# Tuning a nanobody against a Bacteroidales START-like protein

The target is a START-like domain-containing protein from Bacteroidales, and the sequence used here may represent a single domain of it. The binding site combines tryptophan-bearing strands, their neighboring loops and a helical stretch rich in acidic residues.

Target sequence: MNKEKFVAEYELKSVSPALLWPYIGTKNGLADWFADDVQSDGKLFTFYWNKSSQQAHQVAMRTGLYIRFHWLDDEEEKSFFELRITTSELTGYTMLMVTDFAYPDEMDDSRDLWDHQIETLRRKLGV

Starting nanobody (VHH, 124 residues): QVQLVESGGGLVQAGGSLRLSCAASGFTVSSHSMAWFRRAPGKEREFVAAIRRVGGKTYYTDSVKGRFTISRDHAKNTVSLQMNSLRPEDTAVYYCARLRGRSALFSERFYDYWGQGTRVTVSA

In silico complex, binder last:
Amino acid sequence: MNKEKFVAEYELKSVSPALLWPYIGTKNGLADWFADDVQSDGKLFTFYWNKSSQQAHQVAMRTGLYIRFHWLDDEEEKSFFELRITTSELTGYTMLMVTDFAYPDEMDDSRDLWDHQIETLRRKLGV
Amino acid sequence: QVQLVESGGGLVQAGGSLRLSCAASGFTVSSHSMAWFRRAPGKEREFVAAIRRVGGKTYYTDSVKGRFTISRDHAKNTVSLQMNSLRPEDTAVYYCARLRGRSALFSERFYDYWGQGTRVTVSA
Repeated sequence: MNKEKFVAEYELKSVSPALLWPYIGTKNGLADWFADDVQSDGKLFTFYWNKSSQQAHQVAMRTGLYIRFHWLDDEEEKSFFELRITTSELTGYTMLMVTDFAYPDEMDDSRDLWDHQIETLRRKLGV
Repeated sequence: QVQLVESGGGLVQAGGSLRLSCAASGFTVSSHSMAWFRRAPGKEREFVAAIRRVGGKTYYTDSVKGRFTISRDHAKNTVSLQMNSLRPEDTAVYYCARLRGRSALFSERFYDYWGQGTRVTVSA
């Protein structure tokens, strides 16, 4: 059984792309909501939760638009997670598009985990 | 309903061995990645070892590499942690846990079911 790609989209009303970018594209910003602490050395990022840490490579990035990571210990070589800023064509609101990979029988749980992390981000942004 | 029950803890002298067992019910142990965490007195729970659901690749925190072995037994529906060359700093309550929802292995936040723990005390 292979992991499958999925996308979760989050509307961030009253947040500009310029305000959102530092929260998803920098170690200090990610440490405000995604992990307890984040350190980086070049493209190697270390994410901490309590005393536990996990490393990912930044495998792609365009400043102000998106950042993509691959967990070094993921059993699926093609897997990544991606945080991307878009704008809704319908409403004009800023959107955060999350792309990740999960086994089909864990997909709903994975979406629930992202929902909780994004709620922390909303609190930090005041939205 | 999903349940995890650890056993095999106890008192052992430094240099000794223990084998912890985690009996799973409500799911098949090989259908999920599984892990052992531990909590020493006054400390936060930390990652010890994991085994991936697909391919069975194993992972260990640096302080236990070469001494601890995680394994699973499909027929008994158990996950085990063989602990050799035990040291006083291995003293902790050991917890079995089931990974859910994320590729990340090393954060307790990504585990949805936990056992009650089994106490391991290693005397000098």

All structures and outcomes here are computed, and none comes from a measurement. Residues are numbered sequentially along each chain, without an antibody numbering scheme.

In the starting model, the binder's CDR2 forms salt bridges from R52 to target D73 and E75, and from R53 to target D105 and E106. Its CDR3 spans the strands and the helical stretch. Each round makes one substitution in the binder and compares the result with the running best, initially the starting design.

## CDR3 between the strands and the helical stretch

Round 1 tries S103A, and computed binding goes down. The binder's serine hydrogen-bonds to target K3 and D74 and rests against W71, whereas the alanine variant cannot be placed reliably on the target. Losing the hydroxyl plausibly matters beside these charged partners.

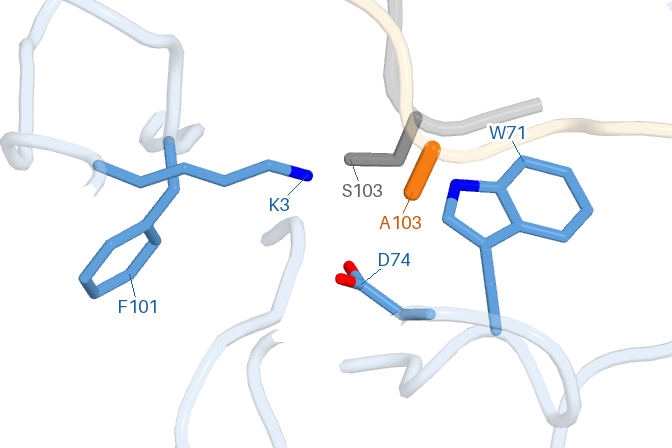
S103A, with the old side chain in gray, the new one in orange, and target K3, W71, D74 and F101 in blue. Throughout, dashed lines are the polar contacts of just the one model drawn; a bond that most other predictions lack is treated as absent in the text.

In round 2, S103M is computed to be unfavorable. This variant also lacks a dependable binding geometry. Neither a small nor a long nonpolar side chain stands in for serine, which suggests that the position prefers a polar group.

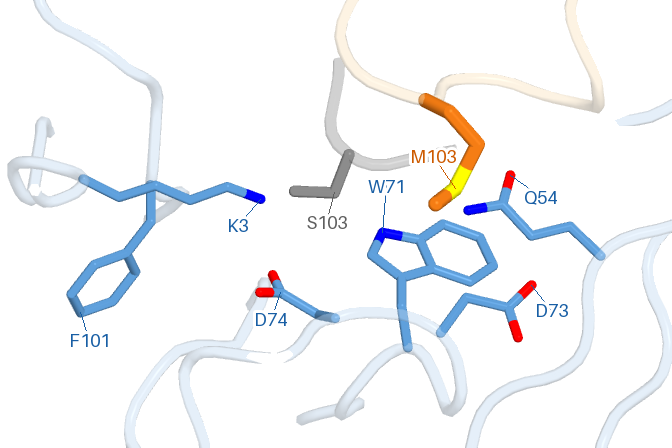
S103M beside target K3, Q54, W71, D73 and D74.

Round 3 introduces G101M, and predicted affinity is lower. The binder's glycine uses its backbone to hydrogen-bond to target S110. A side chain could crowd that close approach, although the variant's placement is too uncertain to confirm this.

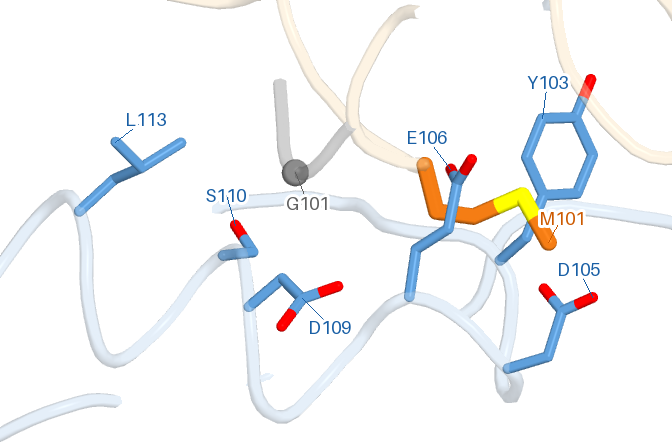
G101M laid onto the earlier design's pose, near target Y103, E106, D109, S110 and L113.

F106E, in round 4, is disfavored by the calculation. The phenylalanine lies against target S53 and Q54, with a backbone hydrogen bond to S52. No trustworthy complex emerges for glutamate, but partly burying a charge against these uncharged residues may be costly.

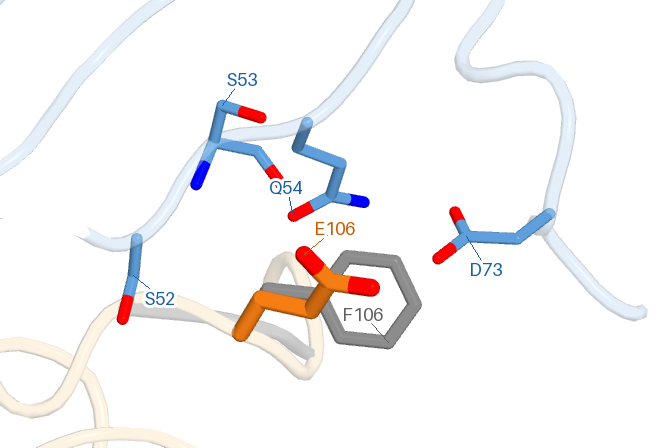
F106E superimposed on the earlier design's pose, with target S52, S53, Q54 and D73.

Round 5 makes R102N, which is expected to reduce affinity. The arginine forms a salt bridge with target D100, touches L113 and W114, and hydrogen-bonds to Q117. Asparagine is probably too short to reproduce this, though its own contacts cannot be assigned. The starting design remains the running best.

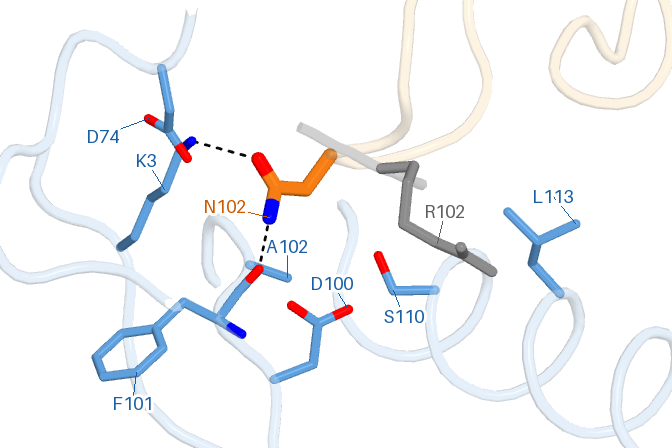
R102N among target D100, F101, A102, S110 and L113.

With F106P in round 6, computed binding goes up sharply. Proline gives up the backbone hydrogen bond to target S52, but fits against W49 and S52 as well as S53 and Q54. Elsewhere, binder V54 gains a backbone hydrogen bond to target E75, and binder R109 leaves target W49. The compact ring may suit this strand surface while stiffening CDR3, which would lower the cost of ordering the loop. F106P is carried forward.

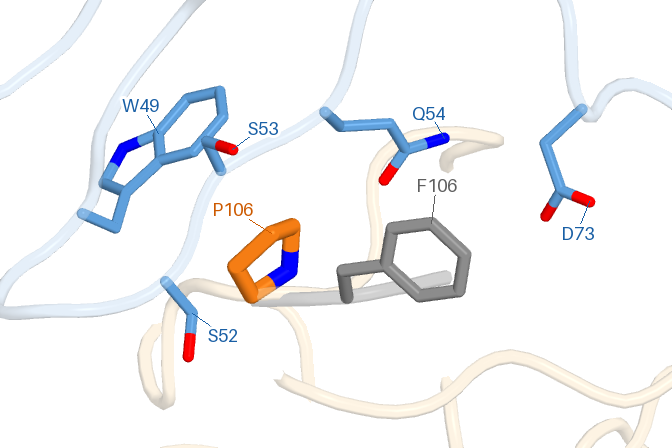
F106P with target W49, S52, S53, Q54 and D73.

Round 7 tests R102G, and predicted affinity is higher. The arginine's contacts disappear, and the backbone hydrogen bond to target S110 passes from binder G101 to G102. Binder V54 now leans on target E75, while binder S103 loses its bond to target D74 and binder A104 parts from target W71.

Since asparagine is disfavored here, removing arginine is unlikely to be the whole explanation. Glycine may permit a backbone shape or a close approach that neither of the others allows. R102G joins the running best.

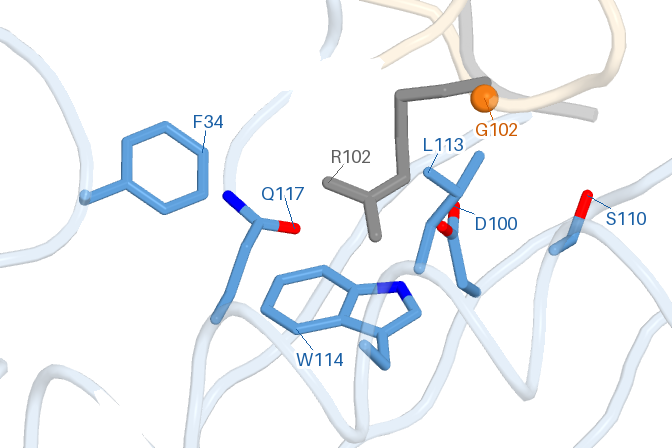
R102G near target D100, S110, L113, W114 and Q117.

In round 8, S103Q leaves computed binding essentially unchanged. In the running best, the serine touches target W71 and makes a backbone hydrogen bond to Q54. Glutamine keeps both and adds a hydrogen bond to target K3, but binder R52 and V54 lose contacts with target E75, perhaps canceling the gain. This tolerance fits a preference for polarity, although the loop has changed since alanine and methionine were tried. Serine stays.

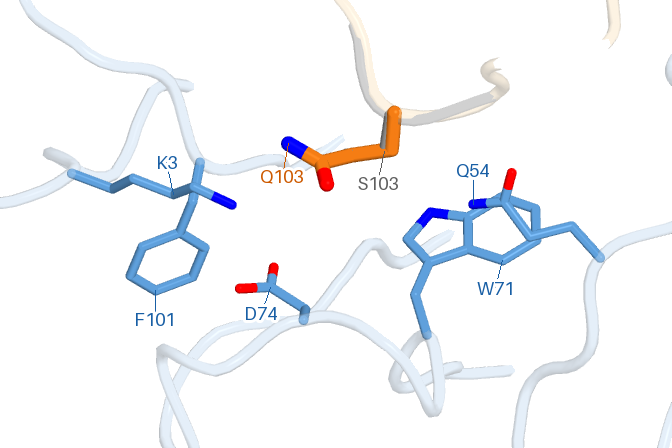
S103Q alongside target K3, Q54, W71, D74 and F101.

## CDR2 at the acidic patch

Round 9 brings R53Y, which is computed to be strongly unfavorable. The arginine forms salt bridges with target D105 and E106 and lies against M1 and Y103. Tyrosine retains the contact with target Y103 and hydrogen-bonds to D105, but a neutral ring cannot balance neighboring carboxylates.

Binder R52 and V54 also lose contacts with target E75. New backbone bonds from binder E44 and R45 to target N50, and a contact between binder K57 and target E75, apparently fail to compensate. The lost charge is the likeliest cause, and arginine is kept.

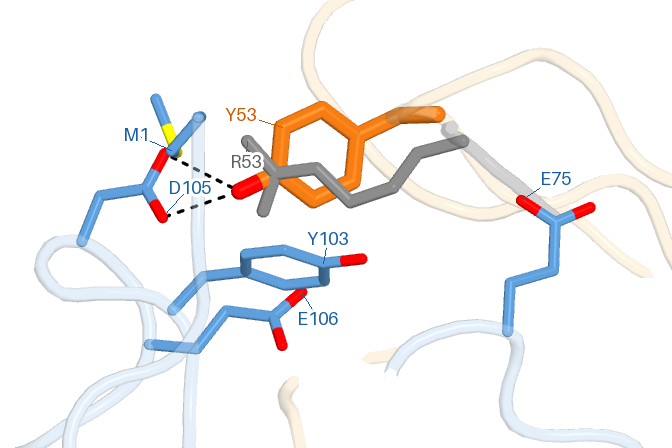
R53Y facing target M1, E75, Y103, D105 and E106.

## CDR3 around target W49 and Q54

For A104Y in round 10, predicted affinity is much lower. The alanine touches target W49, and tyrosine reaches F34 and W71 too. Binder R109 gains a hydrogen bond to target Q117, while binder V54 loses its bond to target E75. These contacts do not explain the drop. The bulky ring may strain the loop, a reminder that more contact need not mean a better fit. Alanine is retained.

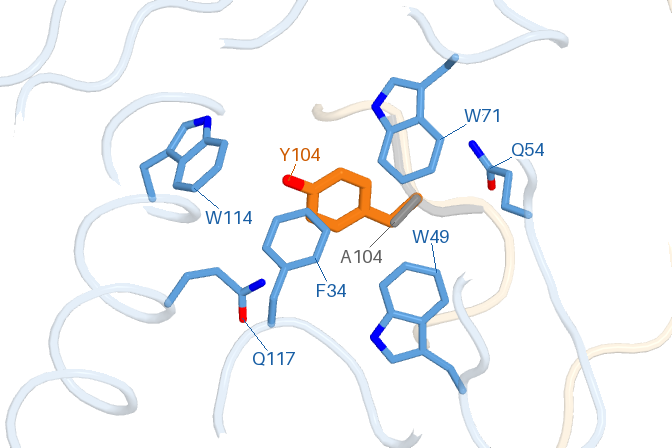
A104Y among target F34, W49, Q54, W71 and W114.

Round 11 tries P106S, and computed binding goes down steeply. Proline nestles against target W49, S52 and Q54, whereas the serine variant has no well-defined bound arrangement. Serine is more flexible and offers little nonpolar surface. Together with phenylalanine and glutamate, it suggests that the position benefits from a compact, rigid ring. Proline remains.

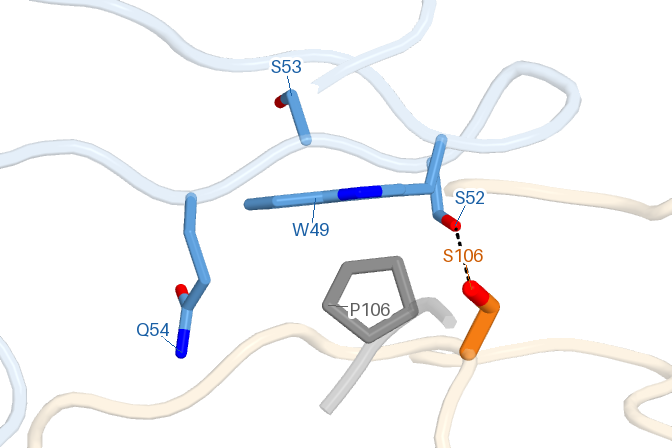
P106S next to target W49, S52, S53 and Q54.

S107R, in round 12, is expected to enhance affinity. Serine contacts only target W49. Arginine keeps that contact, extends to target Q117 and hydrogen-bonds to the backbone of target F34. Its long aliphatic stem can lie along an aromatic ring while its tip donates a hydrogen bond, which probably explains the gain.

CDR2 adjusts as well: binder K57 bonds to the backbone of target D73, binder Y59 meets target Q54, and binder V54 releases target E75. S107R becomes part of the running best.

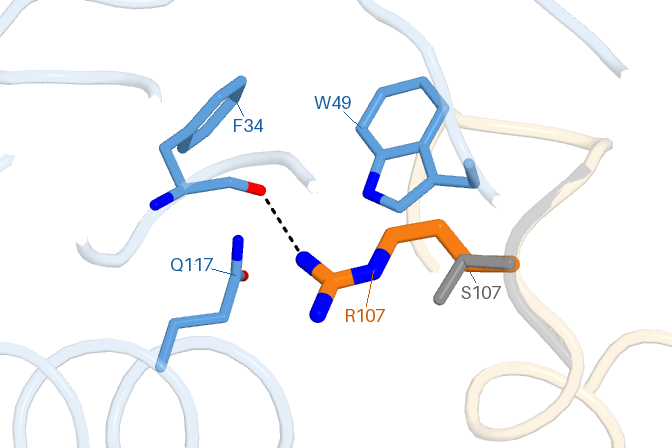
S107R with target F34, W49 and Q117.

Round 13 makes L105N, which the calculation strongly disfavors. The leucine's backbone hydrogen-bonds to target Q54, and the asparagine variant cannot be positioned with confidence. Asparagine could in principle make the same bond, so that contact leaves the result unexplained. Leucine may help shape the loop, and it is kept.

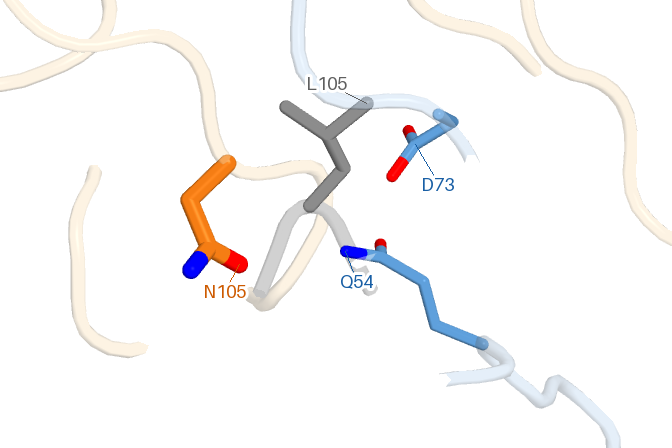
L105N overlaid on the earlier design's pose, beside target Q54 and D73.

In round 14, R107M gives lower predicted affinity. Methionine still covers target W49 but loses the contact with Q117 and the bond to the F34 backbone. Binder K57 and Y59 give up their round 12 gains, and binder R52 loses its salt bridge to target E75, which now bonds to the backbone of binder R53 and V54. Length alone seems insufficient at position 107 without a hydrogen-bonding tip, and arginine stays.

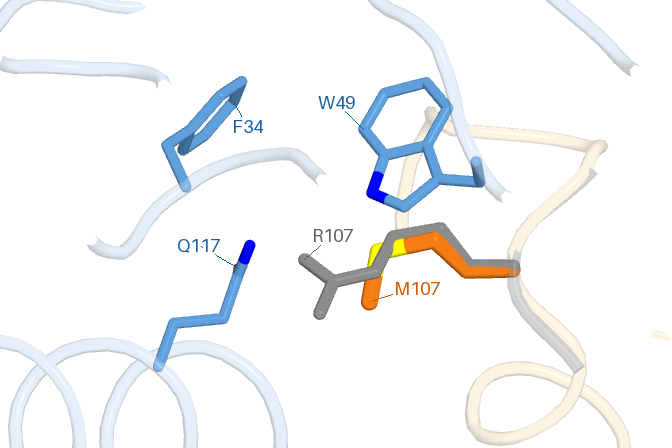
R107M near target F34, W49 and Q117.

## CDR2 beside target Y103

Round 15 introduces V54D, and predicted affinity is about the same. Both side chains rest against target Y103. Nearby, target E75 loses its salt bridge with binder R52 and gains a contact with binder K57. That a negative charge is tolerated near so acidic a surface suggests a partly exposed position. The running best keeps valine.

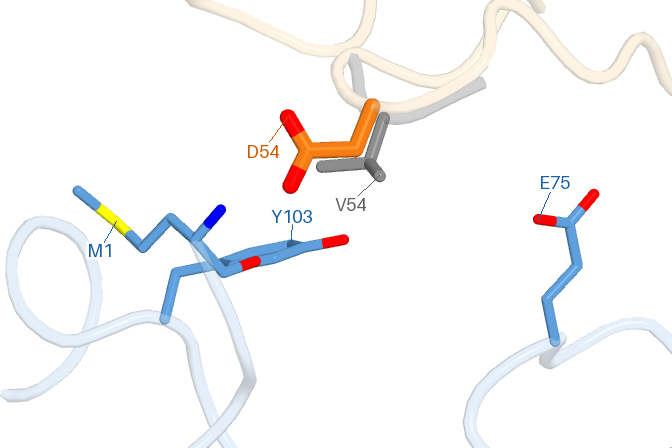
V54D beside target M1, E75 and Y103.

## The interface as a whole

The best design overall is F106P/R102G/S107R. Its predicted affinity is much higher than that of the starting design, and its interface is modelled with confidence.

Final sequence: QVQLVESGGGLVQAGGSLRLSCAASGFTVSSHSMAWFRRAPGKEREFVAAIRRVGGKTYYTDSVKGRFTISRDHAKNTVSLQMNSLRPEDTAVYYCARLRGGSALPRERFYDYWGQGTRVTVSA

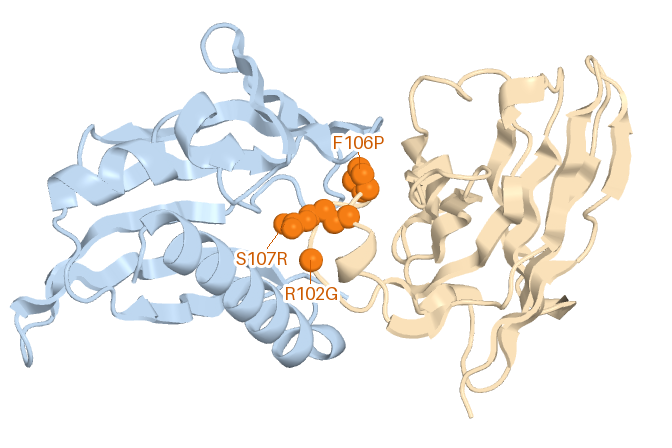
The whole final complex, with the target in pale blue, the binder in pale orange and the side chains that differ from the start as orange spheres.

Against this target, the predictions favor a compact CDR3 that follows the strands closely. On the binder, that means proline at 106 against target W49, S52 and Q54, a small alanine at 104 beside target W49 and W71, and arginine at 107 reaching the backbone of target F34. Leucine at binder 105 and a polar serine or glutamine at 103 accompany the backbone hydrogen bonds to target Q54. Near target S110, glycine is the preferred residue among those tried at binder 101 and 102.

The acidic side of the site favors positive charge, most clearly binder R53 opposite target D105 and E106. Binder R52 and R100 also form modelled salt bridges, though neither is varied here, and binder position 54 accepts valine or aspartate. The calculations argue against tyrosine at binder 53 or 104, methionine at 101 or 107, nonpolar residues at 103, asparagine at 102 or 105, and flexible polar or acidic residues at 106.